# Mutating a nanobody against an aconitase X swivel domain

A glutamate stood out among the neighbouring leucines of a largely helical site on the target, an aconitase X swivel domain-containing protein from an unclassified Mesorhizobium. The binder facing it was a 120-residue nanobody. All structures and outcomes here came from computer modelling and, though plausible, were never checked by experiment.

Target sequence, possibly one domain of the protein: MISDALPILALEKPINLWGGLDPRDGTITDGGHPQRGQSIAGKVVILPGTHGSSSGVSILIDAVRRGFGPAAIVVRRPDPQIAIASLLARELYGTTLPVKVANADEYSQLEKQRSISVAHLFPSRDQNS

Starting nanobody: QVQLVESGGGLVQAGGSLRLSCAASGSISSLFLMGWYRQAPGKQREVVATSIGSDYIFYADSVKGRFTISRDNDKNTVDLQMNNLKPEDTADYYCRALDVSSSGTFIWYWGQGTQVTVSS

Folding the sequences together gives this model.
Amino acid sequence: MISDALPILALEKPINLWGGLDPRDGTITDGGHPQRGQSIAGKVVILPGTHGSSSGVSILIDAVRRGFGPAAIVVRRPDPQIAIASLLARELYGTTLPVKVANADEYSQLEKQRSISVAHLFPSRDQNS
Amino acid sequence: QVQLVESGGGLVQAGGSLRLSCAASGSISSLFLMGWYRQAPGKQREVVATSIGSDYIFYADSVKGRFTISRDNDKNTVDLQMNNLKPEDTADYYCRALDVSSSGTFIWYWGQGTQVTVSS
Repeated sequence: MISDALPILALEKPINLWGGLDPRDGTITDGGHPQRGQSIAGKVVILPGTHGSSSGVSILIDAVRRGFGPAAIVVRRPDPQIAIASLLARELYGTTLPVKVANADEYSQLEKQRSISVAHLFPSRDQNS
Repeated sequence: QVQLVESGGGLVQAGGSLRLSCAASGSISSLFLMGWYRQAPGKQREVVATSIGSDYIFYADSVKGRFTISRDNDKNTVDLQMNNLKPEDTADYYCRALDVSSSGTFIWYWGQGTQVTVSS
């Protein structure tokens, strides 16, 4: 049975992709992060932001290429590192990293949920157009 | 707002070398990416090499070991050293850049291209 729901991982703090994420399994490794030891792999990640070196783009791309990237990333505002990672994963490796820019109400609702279906997160072309 | 100007293209015999250069000018905010793409006749444009941030460099498999990308963030330039050129490298080569404004807006730029022809 293929599940329609994807688990949500709502990050409590911005993540430093450079040195704070292990691309080999998607684990948060940043010692200062409250969710250290949790994996982003296969989850809908609610991301308050990124910080640190822009070289973190490469870490996220590598995780996606290896099959340990998130199922999707939800940001409140456009994040250049995430946008670049999504584009380059497609262009360089032919892989998909879905990214949603959610408004404040939607973002807040998702932060409180445990899961969401793909259909609700990325509605058909009627809502995505 | 940002202009990209390529130089260094030309005609070269197989086995030879060329160095392409691209300079960005204008209202630059934060260049996260500078890189090189190419388009051969009758083919779609493809990535050759990209430099992202301070440390990440990507090379297409077809050019690994032969091409070297380098970037000067003080001059906002990106160069492509192309060694051991093959006829299959014949293409228009395009500089590409990503500038990110202080408001977070992503702006992609392309250069006009420079022609590289590798004769057998």

Residues are numbered sequentially along each chain, not by an antibody scheme. The glutamate, target Glu91, formed a salt bridge with binder Arg96 and a hydrogen bond with binder Tyr37. Around this polar pairing, the nanobody's three binding loops (CDR1, CDR2 and CDR3) laid mostly hydrophobic side chains against the target. Each design was one mutation of the running best, initially the starting nanobody.

## Design 1: S102P

S102P, in CDR3, gave a poorer predicted binder. Neither serine nor proline made a lasting contact with the target, so the contacts did not explain the result. Proline restricts the backbone and may have disturbed the loop's shape.

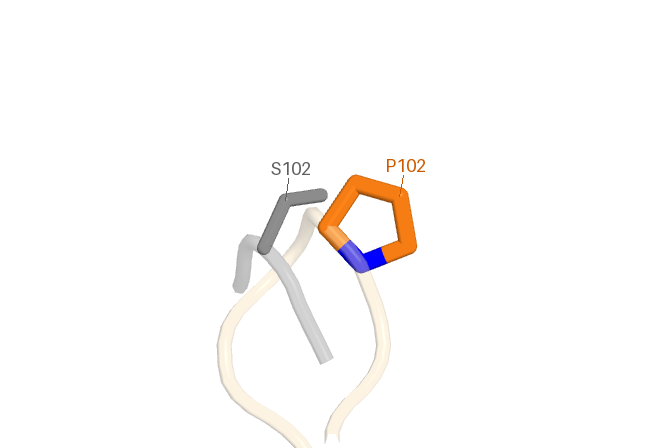
S102P, with no target residue near enough to draw; close-ups show the old side chain in gray, the new in orange and target residues in blue. Throughout, dashed lines are the polar contacts of just the one model drawn; the discussion ignores those that don't recur across predictions.

## Design 2: V100W

V100W, also in CDR3, was inferior by the score. Valine had no stable contact with the target, and with tryptophan the model could not place the nanobody reliably. The large, rigid indole may have been too bulky for the edge of the interface.

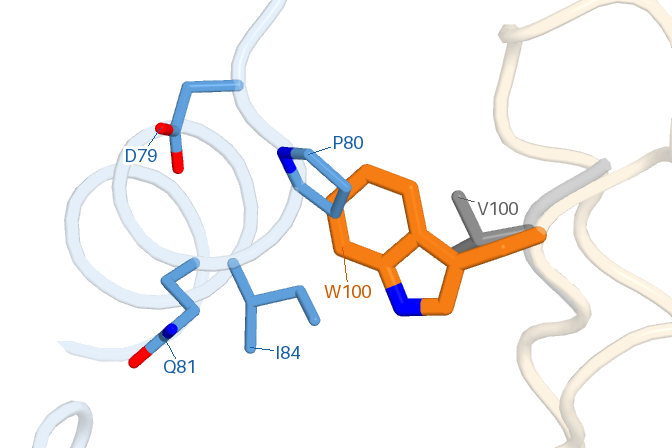
V100W, overlaid on the earlier pose, with target Asp79, Pro80, Gln81 and Ile84.

## Design 3: F32I

F32I was predicted to be severely damaging. Phe32, in CDR1, had rested against target Ser54, whereas the isoleucine variant had no dependable pose. Isoleucine is hydrophobic too, but it branches at the β-carbon, next to the backbone, and that shape may have fitted badly.

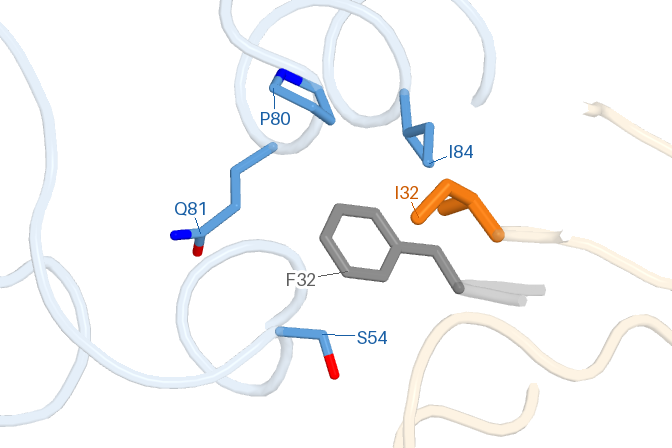
F32I, with target Ser54, Pro80, Gln81 and Ile84.

## Design 4: F32L

F32L gave a better predicted binder and became the running best. Leucine kept the contact with target Ser54 and added one with target Val57, a natural partner for an aliphatic side chain. Like phenylalanine, and unlike isoleucine, it branches at the γ-carbon, which probably let it reach the helix without crowding its own loop.

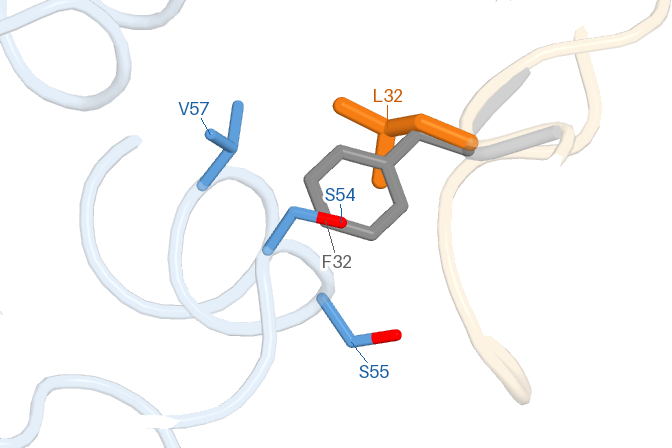
F32L, with the old binder overlaid on the new pose, beside target Ser54, Ser55 and Val57.

## Design 5: G53T

G53T, in CDR2, was far inferior by the score. Gly53 had only grazed target Ser55, and threonine left the binding mode uncertain. Glycine takes little room and allows unusual backbone angles, and the loop may have needed either property.

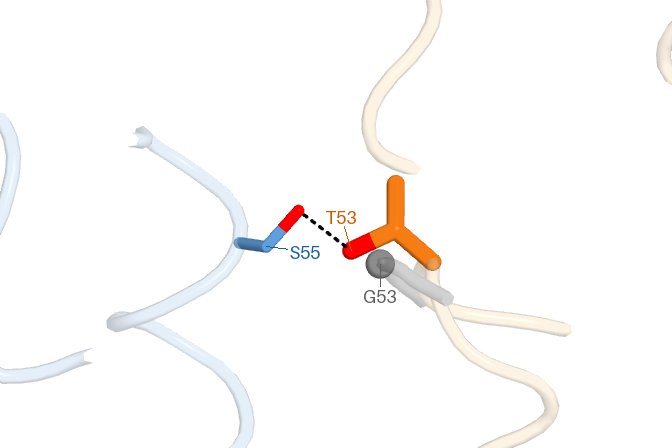
G53T, with target Ser55.

## Design 6: F106P

F106P was predicted to be advantageous and joined F32L in the running best. Phe106, in CDR3, had lain against target Pro80, Gln81 and Ile84, while proline touched only Ile84. Fewer contacts could hardly account for the gain. Proline may instead have steadied the loop while keeping a small hydrophobic surface against the target.

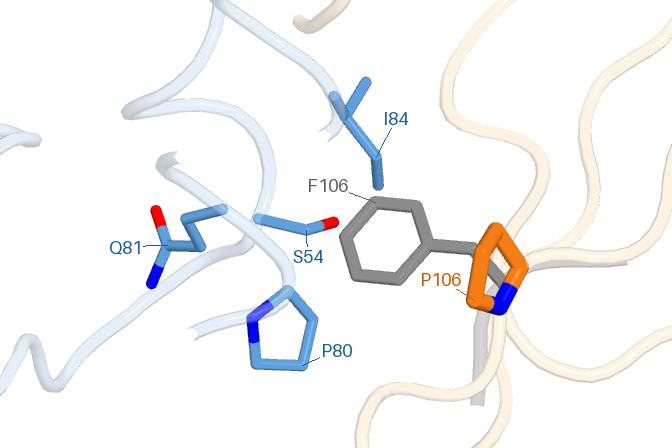
F106P, with target Ser54, Pro80, Gln81 and Ile84.

## Design 7: F58H

F58H, in CDR2, gave a much poorer predicted binder. Histidine met target Leu92 and Tyr93 just as phenylalanine had, so the partners were unchanged. The likely difference was chemical: the smaller, polar imidazole is more costly to bury against a hydrophobic surface.

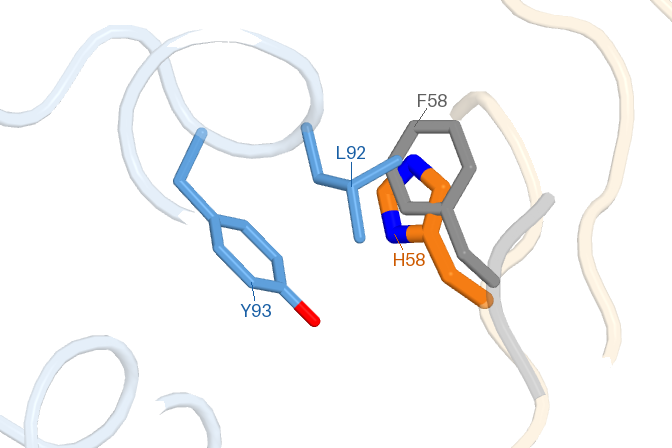
F58H, with target Leu92 and Tyr93.

## Design 8: I52S

I52S was predicted to be highly damaging. In the running best, Ile52 of CDR2 sat against target Ser58; with serine in its place, no trustworthy pose emerged. A small polar side chain probably left unfilled the space that isoleucine had occupied.

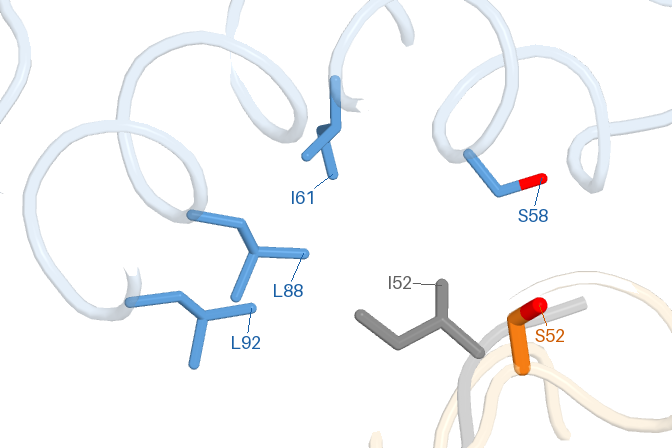
I52S, overlaid on the earlier pose, with target Ser58, Ile61, Leu88 and Leu92.

## Design 9: G53T

G53T, this time in the presence of F106P, was again far inferior by the score. Threonine made a hydrogen bond to target Ser55, which glycine had merely brushed, and binder Val100 gained a contact with target Ile84. However, binder Leu32, Leu33 and Val47 lost their contacts with target Val57, Leu88 and Leu92, respectively. Making room for threonine apparently shifted the nanobody, at a cost in hydrophobic packing that the new bond did not repay.

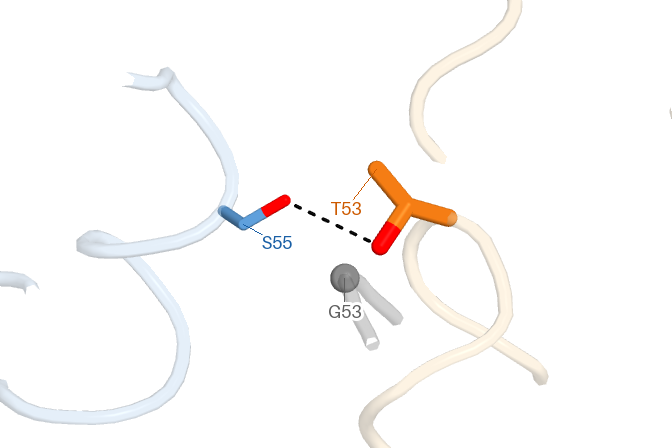
G53T in the F106P background, with target Ser55.

## Design 10: T50Q

With T50Q, in CDR2, the nanobody was a far poorer predicted binder. Thr50 had been in marginal contact with target Leu92, and the glutamine variant could not be positioned with confidence. A longer polar side chain may have intruded on this hydrophobic patch without finding a hydrogen-bonding partner.

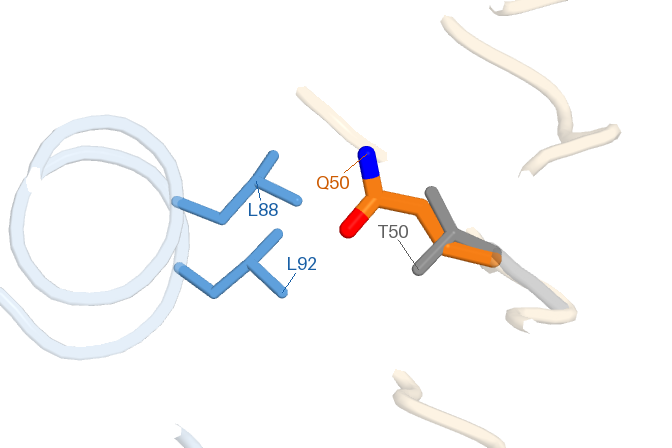
T50Q, overlaid on the earlier pose, with target Leu88 and Leu92.

## Design 11: L33F

L33F, in CDR1, was inferior by the score. Both side chains leaned on target Leu88, so the contacts offered no clear reason. The ring added bulk but no new partner, and perhaps fitted less comfortably.

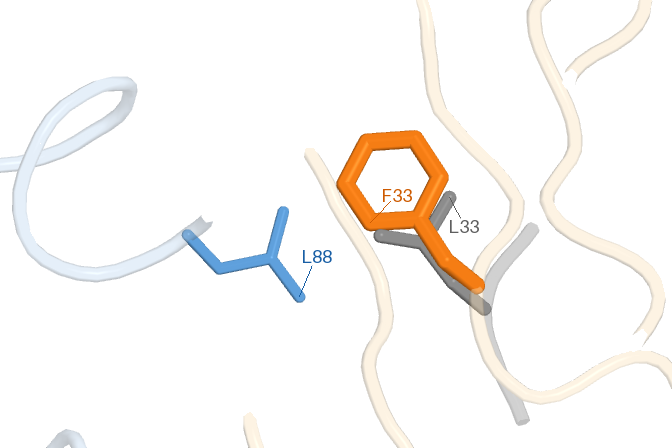
L33F, with target Leu88.

## Design 12: L32Q

L32Q was predicted to be very damaging. Leu32 had covered target Ser54 and Val57, and glutamine yielded no reliable pose. Although similar in size, glutamine ends in a polar amide, which presumably made a poor neighbour for the valine.

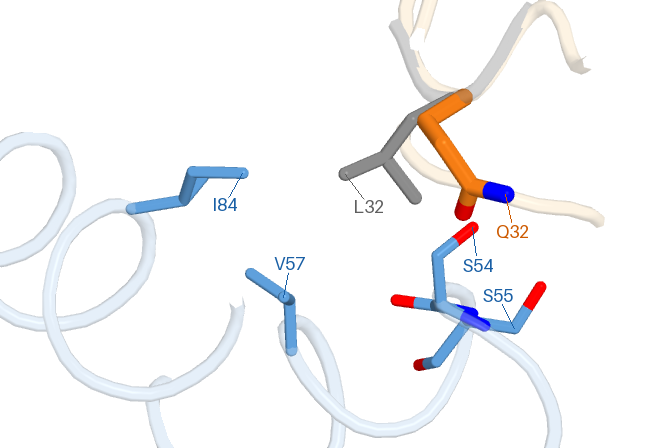
L32Q, overlaid on the earlier pose, with target Ser54, Ser55, Val57 and Ile84.

## Design 13: L32I

L32I gave a much poorer predicted binder. Leucine's fit against target Ser54 and Val57 gave way to an uncertain pose, echoing F32I. Because leucine and isoleucine are isomers, the comparison suggested that shape mattered here as well as hydrophobicity.

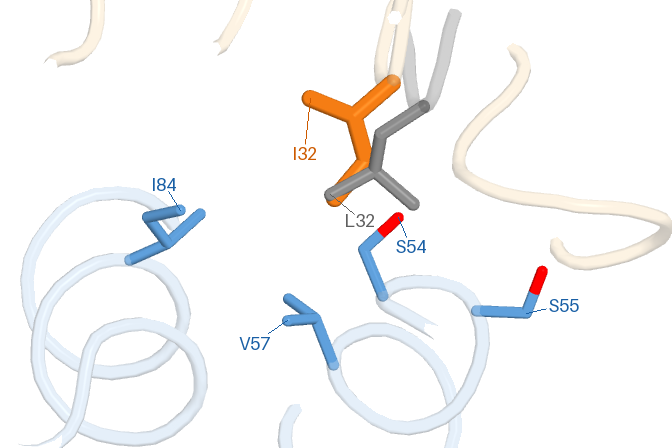
L32I, with target Ser54, Ser55, Val57 and Ile84.

## Design 14: F58M

F58M was predicted to be damaging, though less so than F58H. Methionine kept phenylalanine's contact with target Tyr93 but not that with Leu92. Elsewhere, binder Leu33 and Val47 came away from target Leu88 and Leu92, and binder Leu98 moved from target Ile84 to Leu88. Binder Val100 and Trp108 gained contacts with target Ile84 and Glu91, respectively. Together, the two mutations at position 58 suggested a need for a ring that was both broad and nonpolar.

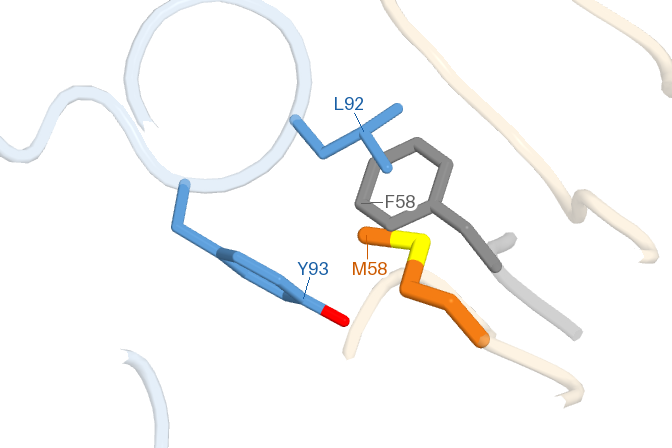
F58M, with target Leu92 and Tyr93.

## Design 15: V100L

V100L was superior by the score and became the running best. Leucine, like valine in the preceding running best, only skimmed target Ser54 and Ile84. The new interaction lay in CDR2, where binder Ser54 formed a backbone hydrogen bond with target Ser55. The benefit may therefore have been indirect, with leucine adjusting the pose while avoiding the bulk of tryptophan.

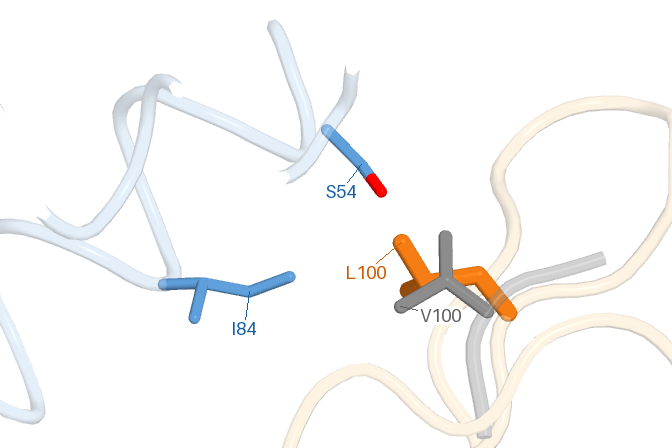
V100L, with target Ser54 and Ile84.

## The combination of F32L, V100L and F106P

The best design overall carried these three mutations. It was far superior to the starting nanobody by the score, and its interface was modelled with confidence.

Final nanobody: QVQLVESGGGLVQAGGSLRLSCAASGSISSLLLMGWYRQAPGKQREVVATSIGSDYIFYADSVKGRFTISRDNDKNTVDLQMNNLKPEDTADYYCRALDLSSSGTPIWYWGQGTQVTVSS

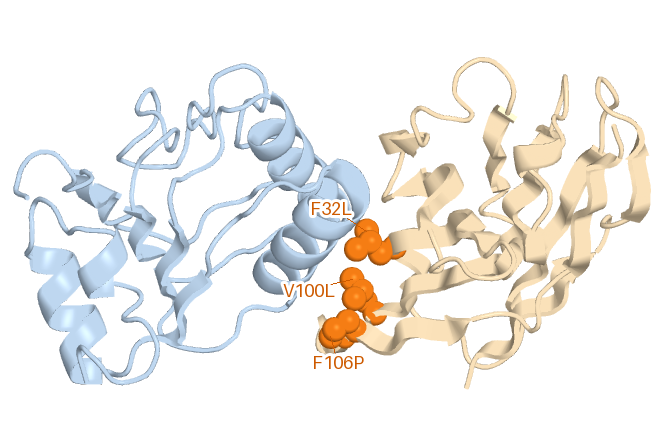
The final complex, with the target in pale blue, the binder in pale orange and the mutated side chains as orange spheres.

## What the predictions favor for this target

The predictions favored hydrophobic packing around a polar anchor. Target Glu91 remained paired with binder Arg96 and Tyr37, although neither was tested by mutation. Binder Leu32, Leu98 and Pro106 gathered on target Ile84, with Leu32 also covering Ser54 and Val57. Binder Leu33 and Trp108 covered target Leu88, with Trp108 also reaching Leu87, while binder Val47 and Phe58 covered target Leu92. Binder Tyr56 lay along target Ser58, Ile61 and Asp62 and made a hydrogen bond to Tyr93.

Among the residues tried in the binder, the model preferred leucine at 32, 33 and 100, the compact threonine at 50, isoleucine at 52, glycine at 53, phenylalanine at 58 and proline at 106. It disfavored polar replacements at 32, 52 and 58, β-branching at 32 and 53, a long side chain at 50, aromatic bulk at 33 and 100, and proline at 102. A well-fitted hydrophobic surface appeared to be worth more than a hydrogen bond gained by disrupting it.